The target is an ACT domain-containing protein from Pseudomonadota: MPAISNLPTLLAAMAPVLRPGVFVFCEMPELDGPTLAELSPVVVVQEGEAVTVVVSQDVAVAHGLTFGPAMRMISLTVHSALEAVGLTAAFATALAEAGVGANVVAGSRHDHIFVPEHQAEEAMTALKALQARSRG

The starting binder is a nanobody: QVQLAETGGGLVQPGGARTLSCAASESILSILIMGWYRQAPGKPRELVAEIWSFGVINYGDSLKGRFTISRDNAANTVNLQMNNLAPEDTALYYCNAFKISSKGPGEYWGQGTQVTVSS

Predicted structure:
């Protein structure tokens, strides 16, 4: 599917999906291949002084990791171009107005949003309303 | 709840210009999206222009270049400048506000203002 870069088209098609599972952000001093395989993180960020991984809470507990608050993952299933303008601002502002903290990770195909577990329904309601308004 | 009041409609000659204004009952800075829609008799309502709280503007596909949306923060209005009007632009023009708050999303409409372009 070709990437979409037009904001109204992206909003109409963004189709937010609340993914199963609970995720946590963990800071590690380093990350090697075997550990990467064991953790199966959904996000890895090399920060220079440390590595951030986002993993399921069950995995973090099983490996004795220190982690932040419980999060849920929302994926925008539309295939958005990385150079597209406005999509991140739109959904991030909508979530902020709803009082929801949003932690955004752009993939090459889709954007992913981590929100506090207790705010997942508010986040989905806000994103679905934004999509519905954009359809028309 | 947000109340919207449109002004500026009326009869206009082809090729003419007109500015529509929408006053909001609360600060337009607290409203995520404000905009203008129009509906001609027997046709579906269509987007004319919208402006987001962070400044992004979108226009309906066939309207870009003739119509300009702007905010007047001092007057607390969202304005639609319409130029080179044609009979096809005859419609009821509605102000729309889409607000998201901790109480959830809400969408609000004005009563509409008629723009009639003589044929």
């Amino acid at each position: 599917m070709p990437a979409i870069s037009n904001l109204p088209t992206l909003l109409a098609a963004m189709a937010p999906v609340l993914r199963p599972g609970v995720f946590v952000f963990c800071e590690m001093p380093e990350l090697d291949g075997p550990t990467l395989a064991e953790l199966s993180p959904v996000v890895v960020v090399q920060e220079g002084e440390a590595v951030t991984v986002v993993v399921s809470q069950d995995v973090a507990v099983a490996h004795g990791l220190t982690f932040g608050p419980a999060m849920r993952m929302i994926s925008l299933t539309v295939h958005s171009a990385l150079e597209a303008v406005g999509l991140t601002a739109a959904f991030a502002t909508a979530l902020a107005e709803a009082g929801v903290g949003a932690n955004v990770v752009a993939g090459s195909r889709h954007d992913h949003i981590f929100v506090p577990e207790h705010q997942a329904e508010e986040a989905m309601t806000a994103l679905k309303a934004l999509q519905a308004r954009s359809r028309g | 709840q947000v109340q919207l009041a449109e002004t500026g409609g009326g009869l206009v000659q082809p090729g003419g210009a007109r500015t529509l204004s929408c006053a909001a009952s609360e600060s337009i800075l607290s409203i995520l999206i404000m905009g203008w829609y129009r509906q001609a008799p027997g046709k579906p309502r269509e987007l004319v222009a919208e402006i987001w709280s962070f400044g992004v503007i979108n226009y309906g596909d066939s309207l870009k270049g003739r119509f300009t949306i702007s905010r007047d923060n001092a007057a607390n209005t969202v304005n639609l400048q319409m130029n080179n009007l044609a009979p096809e632009d005859t419609a009821l023009y509605y102000c729309n506000a889409f607000k998201i708050s901790s109480k959830g999303p809400g969408e609000y409409w004005g009563q509409g203002t008629q723009v009639t372009v003589s044929s």

Residues are numbered sequentially along each chain, not by an antibody scheme. All structures and binding outcomes here are computed rather than measured.

The site is mostly helical and largely nonpolar. The binder's CDR1 and CDR2 loops cover the target's Ala89 to Ala94, and CDR2 also reaches Pro8 and Leu11. CDR3 spans the surface from the target's Ala94 to Leu130, while target Arg133 offers a positive charge.

The first candidate combines L32K and E50D. Binder Leu32 rests on target Thr93 and Ala94, and binder Glu50 forms a salt bridge with Arg133. Predicted affinity worsens, so the starting design remains the parent sequence, the best so far. No reliable pose emerges. A charge on a nonpolar patch or a shortened acid could each be responsible.

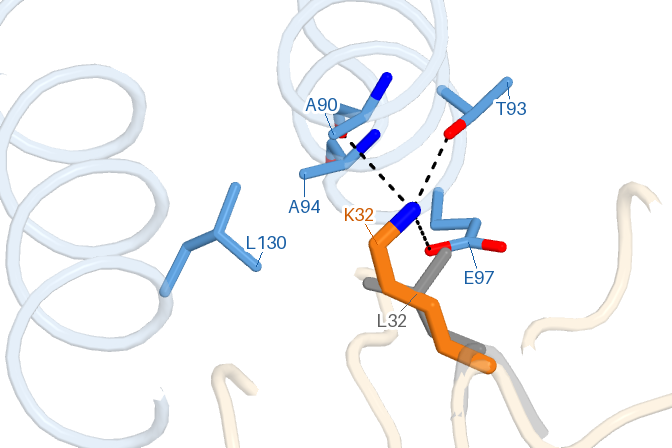
L32K, with the old side chain gray, the new one orange, and target residues including Thr93 and Ala94 blue. The close-ups each come from a single predicted structure, whose polar contacts are dashed; the discussion ignores those that don't recur across predictions.

Next, W52Y replaces a tryptophan lying against target Leu11, Ala90 and Leu130. This variant is predicted to bind more tightly and becomes the parent sequence. Tyr52 sits on target Leu7 and Leu11, and binder Val56 now reaches Leu7 too. The smaller ring may let CDR2 settle closer to that leucine.

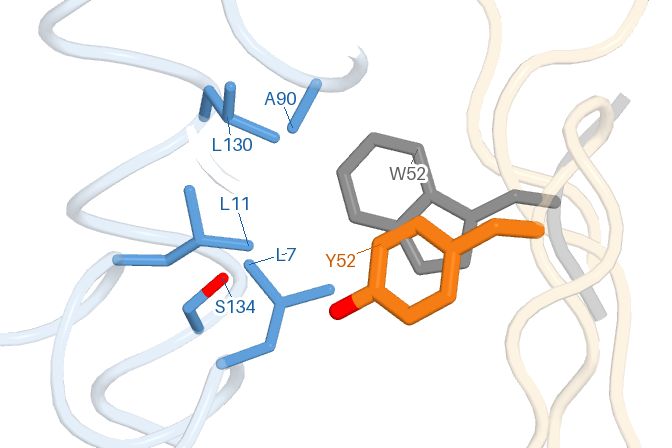
W52Y among target Leu7, Leu11, Ala90 and Leu130.

S101Y and S102M enlarge neighboring CDR3 serines. Ser101 grazes target Glu97 and Ala98, and Ser102 makes a backbone-to-backbone hydrogen bond with Glu97. For predicted binding the pair is harmful, and it is dropped. Tyr101 still only grazes the target, while Met102 trades the hydrogen bond for contact with Ala98. Binder Ile100 and Pro105 lose target Ala126 and Thr125 respectively, suggesting that the added bulk shifts the loop.

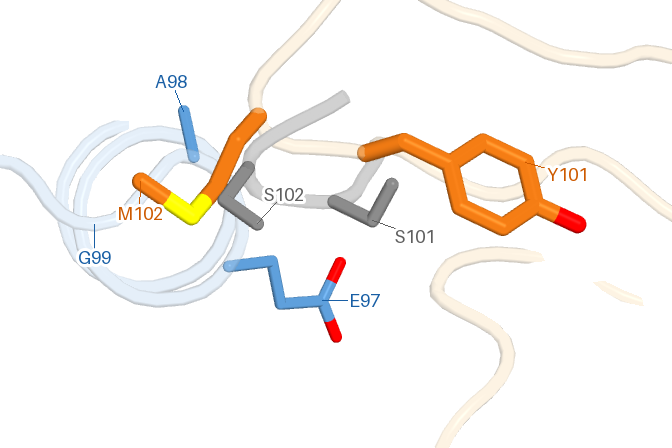
S101Y and S102M beside target Glu97, Ala98 and Gly99.

F98R replaces the CDR3 ring that lies on target Ala129, Leu130 and Arg133. Computed affinity goes down sharply, and the parent sequence stays. There is no dependable pose, but arginine would plausibly give up nonpolar packing while bringing a like charge close to Arg133.

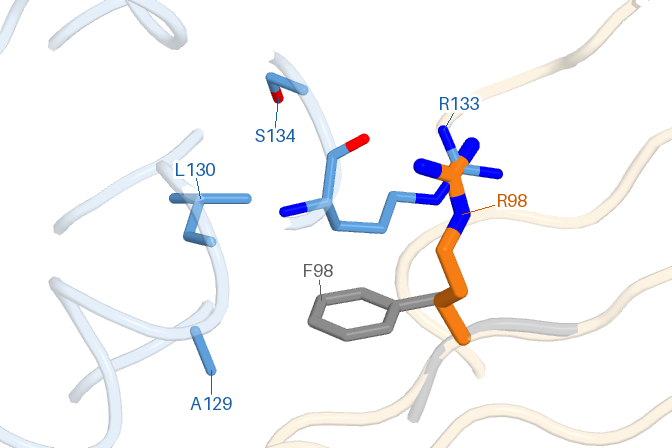
F98R overlaid on the parent's pose, near target Ala129, Leu130 and Arg133.

F98Y adds a hydroxyl to that same ring, and I100S shrinks a side chain touching target Ala94, Glu97, Ala98 and Ala126. Predicted affinity worsens greatly, and neither is kept. The binder cannot be placed with confidence. Serine probably leaves the alanines uncovered, though the tyrosine may share the blame.

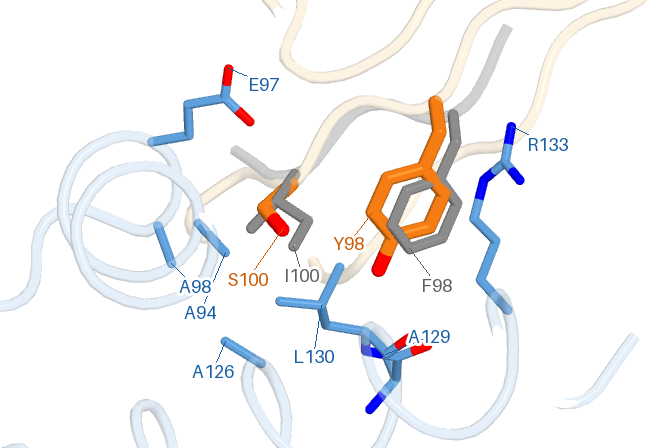
F98Y and I100S with target Ala94, Ala98, Ala126 and Arg133.

Another candidate pairs I33D, in CDR1 against target Arg133, with I100H, over the alanine patch. It is expected to bind far less tightly than the parent sequence and is set aside. With no trustworthy pose, we can only infer that polar side chains suit one or both isoleucine positions poorly, even with an arginine near the new aspartate.

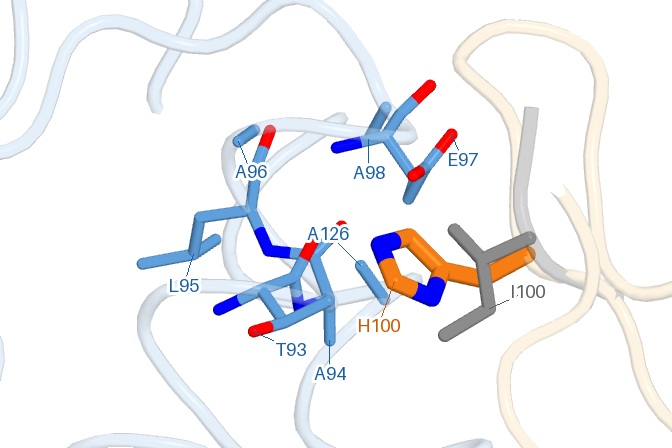
I100H overlaid on the parent's pose, near target Ala94, Glu97, Ala98 and Ala126.

L29S and V56A trim Leu29, which brushes target Glu97, and Val56, which leans on target Leu7. For predicted binding the pair is inconsequential, and the parent sequence stays. Ser29 makes no lasting contact and Ala56 only skims Leu7, so the original contacts probably contribute little.

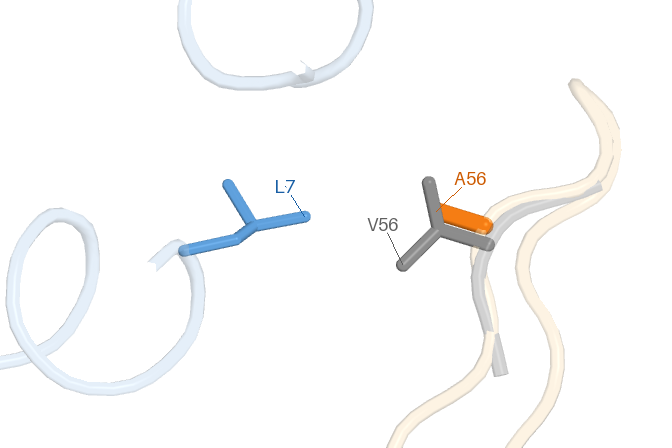
V56A beside target Leu7.

F54V shrinks the CDR2 residue covering target Leu7, Ala89 and Ala90, while F98W enlarges the ring on target Ala129, Leu130 and Arg133. Modelled affinity falls steeply, and both are discarded. No clear pose results. Valine may leave a gap and tryptophan may crowd its site, but the effects cannot be separated.

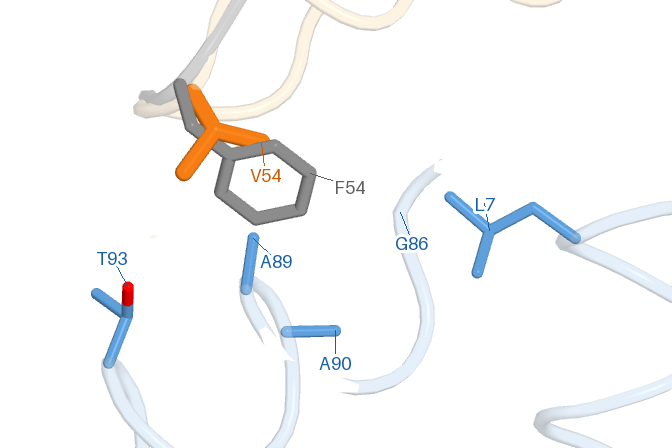
F54V overlaid on the parent's pose, near target Leu7, Ala89 and Ala90.

L32R and F54L alter the leucine on target Thr93 and Ala94 and the ring on Leu7, Ala89 and Ala90. Predicted affinity is much worse, leaving the parent sequence in place. The binding geometry is uncertain. A long charged side chain may fit this stretch badly, and leucine may cover less of it than a flat ring does.

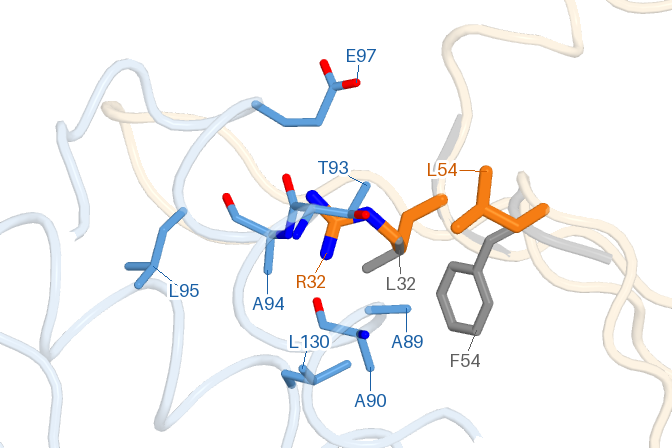
L32R and F54L overlaid on the parent's pose, near target Ala89, Ala90, Thr93 and Ala94.

L29I and V56Y revisit the positions that brush target Glu97 and rest on target Leu7. This candidate is predicted to bind more tightly, and both replacements carry forward. Ile29 remains marginal, whereas Tyr56 lies against target Leu7 and Pro8 and hydrogen-bonds to the Leu7 backbone. The contacts point toward the tyrosine, although it is not tested alone.

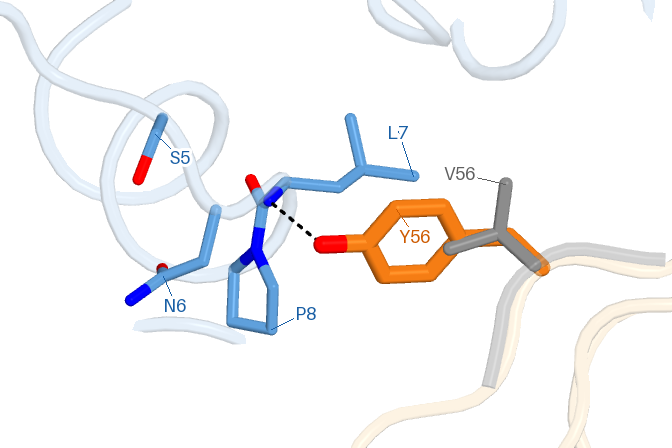
V56Y with target Ser5, Asn6, Leu7 and Pro8.

L32H changes the leucine now touching target Thr93, and F54I the ring over Leu7, Ala89 and Ala90. The pair harms computed binding and is not kept. His32 touches target Thr93 and Ala94 and hydrogen-bonds to Glu97, and binder Glu107 gains a salt bridge with Arg133, but Ile54 loses Leu7. New polar bonds must pay for displacing water, so they may not make up for lost packing.

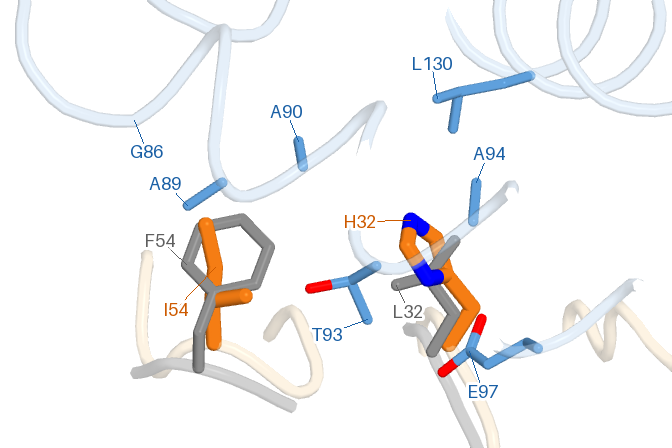
L32H and F54I near target Ala89, Ala90, Thr93 and Glu97.

I33V and E50S both concern target Arg133, which Ile33 presses against and Glu50 pairs with by charge. Expected affinity drops a long way, and the parent sequence stays. Val33 retains its contact, but Ser50 has no stable partner on the target. The missing salt bridge is the likelier cause, though valine may contribute.

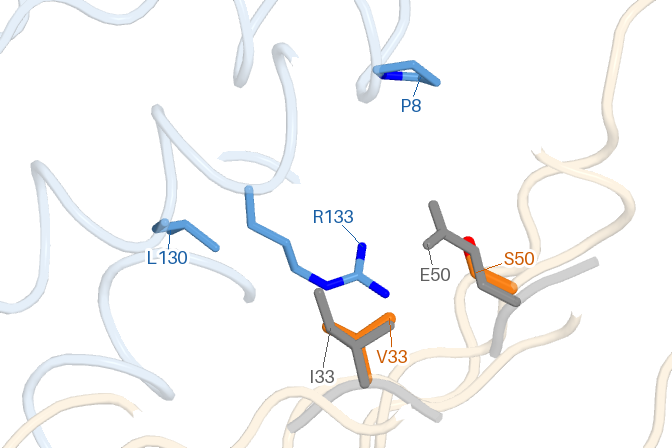
I33V and E50S with target Pro8, Leu130 and Arg133.

N58Y replaces a CDR2 asparagine on target Pro8, and S102P a serine that now only skims target Glu97 and Ala98. Predicted affinity improves, making this the parent sequence. Tyr58 covers target Asn6 and Pro8, although binder Tyr56 gives up Pro8, and Pro102 meets target Ala98. Aromatic rings stack well on proline, and a proline can stiffen a loop, so either replacement could help.

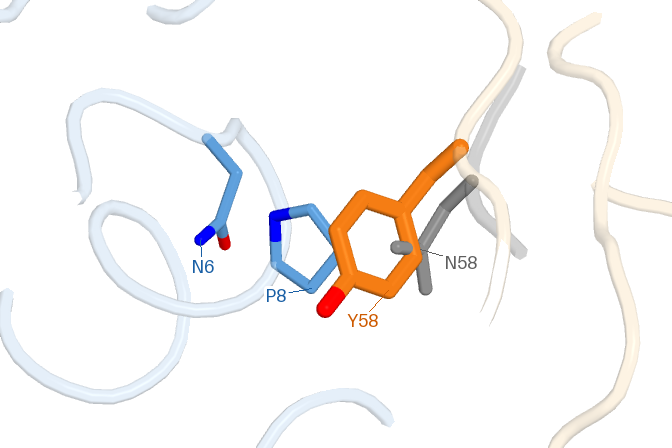
N58Y beside target Asn6 and Pro8.

L32I moves the branch point of the side chain on target Thr93 and Ala94. The variant is modelled to bind about as tightly as the parent sequence, which is retained. Ile32 touches the same residues, suggesting that either nonpolar shape serves. Elsewhere, binder Tyr37 gains a hydrogen bond to target Arg133 and Ile100 loses target Ala126.

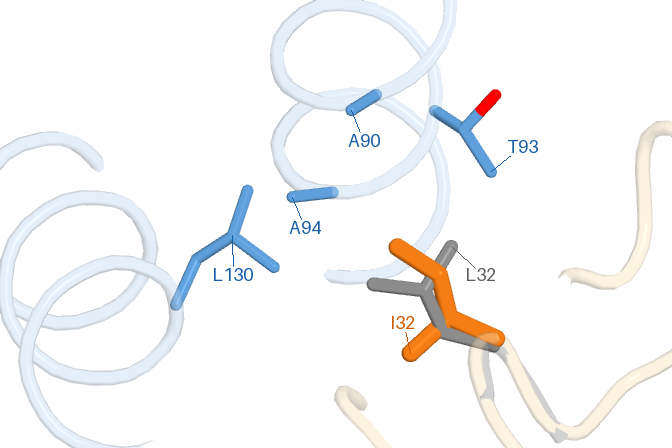
L32I near target Ala90, Thr93 and Ala94.

Y56W replaces the tyrosine that touches and hydrogen-bonds to target Leu7, and P102K the proline on target Ala98. The pair is harmful to predicted binding and is dropped. Trp56 spreads over target Ser5, Leu7 and Gly86 without the hydrogen bond, and Lys102 shifts to target Gly99. Losing that bond or the proline's rigidity could explain the result.

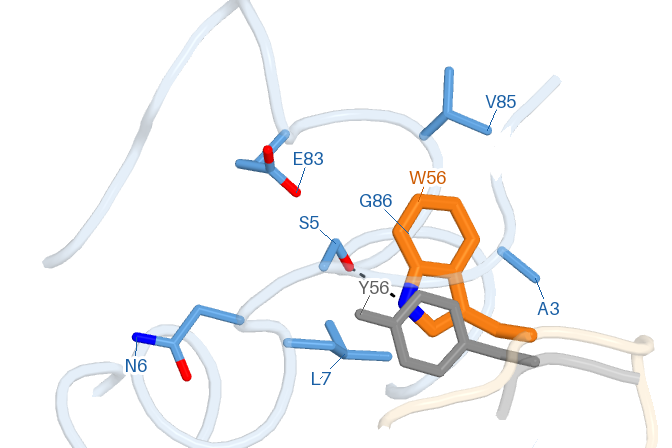
Y56W among target Ser5, Leu7 and Gly86.

Y52R changes the ring on target Leu7 and Leu11, while N96L changes a CDR3 asparagine hydrogen-bonded to target Arg133. Computed affinity goes down heavily, and neither is kept. No convincing pose is found. Charge against leucines and a side chain unable to hydrogen-bond to the arginine are both plausible mismatches.

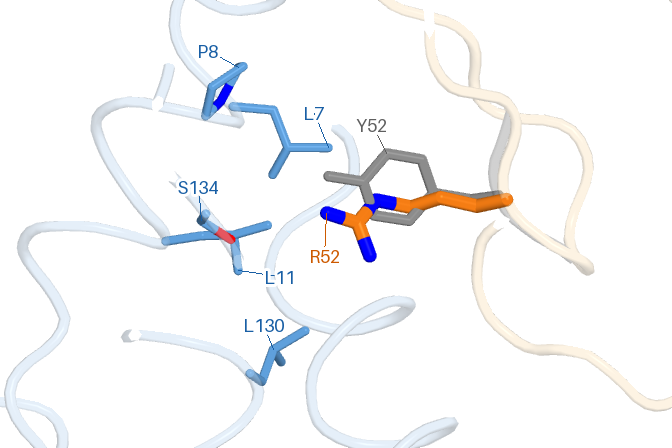
Y52R overlaid on the parent's pose, near target Leu7, Pro8 and Leu11.

E50D shortens the acid paired with target Arg133, and F98Y modifies the ring on Ala129, Leu130 and Arg133. Predicted affinity worsens greatly, so the parent sequence stays. Asp50 keeps the salt bridge. Tyr98 still touches Arg133 and hydrogen-bonds to the Ala129 backbone, but its packing against Ala129 and Leu130 is gone, and binder Ile100 loses target Ala126. The hydroxyl may displace CDR3, although the shorter acid could also matter.

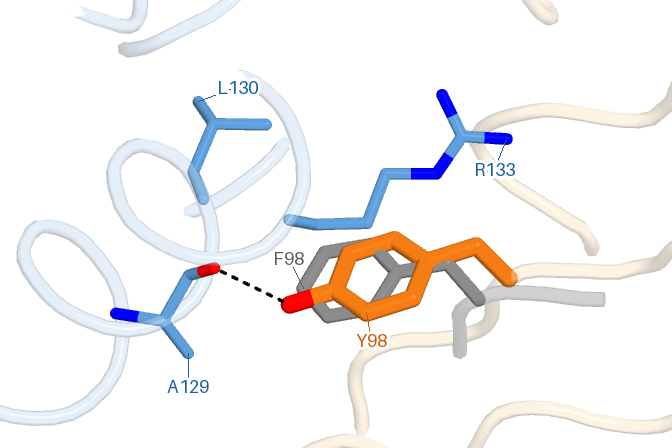
F98Y with target Ala129, Leu130 and Arg133.

The best design carries L29I, W52Y, V56Y, N58Y and S102P. It has a confidently modelled interface and is predicted to bind far better than the start.

Its sequence is: QVQLAETGGGLVQPGGARTLSCAASESIISILIMGWYRQAPGKPRELVAEIYSFGYIYYGDSLKGRFTISRDNAANTVNLQMNNLAPEDTALYYCNAFKISPKGPGEYWGQGTQVTVSS

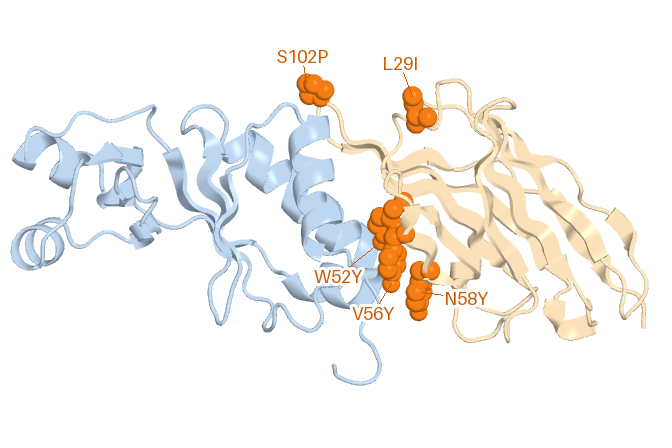
The final complex, with the target pale blue, the binder pale orange, and side chains that differ from the start as orange spheres.

For this target, the predictions favor an aromatic CDR2. Binder Tyr52 covers target Leu7 and Leu11, Phe54 spans Leu7, Ala89 and Ala90, Tyr56 bonds to the Leu7 backbone, and Tyr58 lies on Asn6 and Pro8. Over the alanine-rich helices they favor nonpolar binder residues: leucine or isoleucine at 32, Phe98 and Ile100, with Pro102 and Pro105 alongside. Target Arg133 is held by binder Glu50, Asn96 and Glu107, with Ile33 and Phe98 against it. Binder position 29 appears peripheral.

The predictions disfavor positive charge on the nonpolar patches, polar replacements for Ile100, and shortening Glu50 or removing the Phe54 ring, though most of this evidence comes from paired replacements. Every candidate that alters Phe98 fares far worse. In these models, a new hydrogen bond accompanies a gain when packing is preserved, and fails to rescue candidates that give packing up.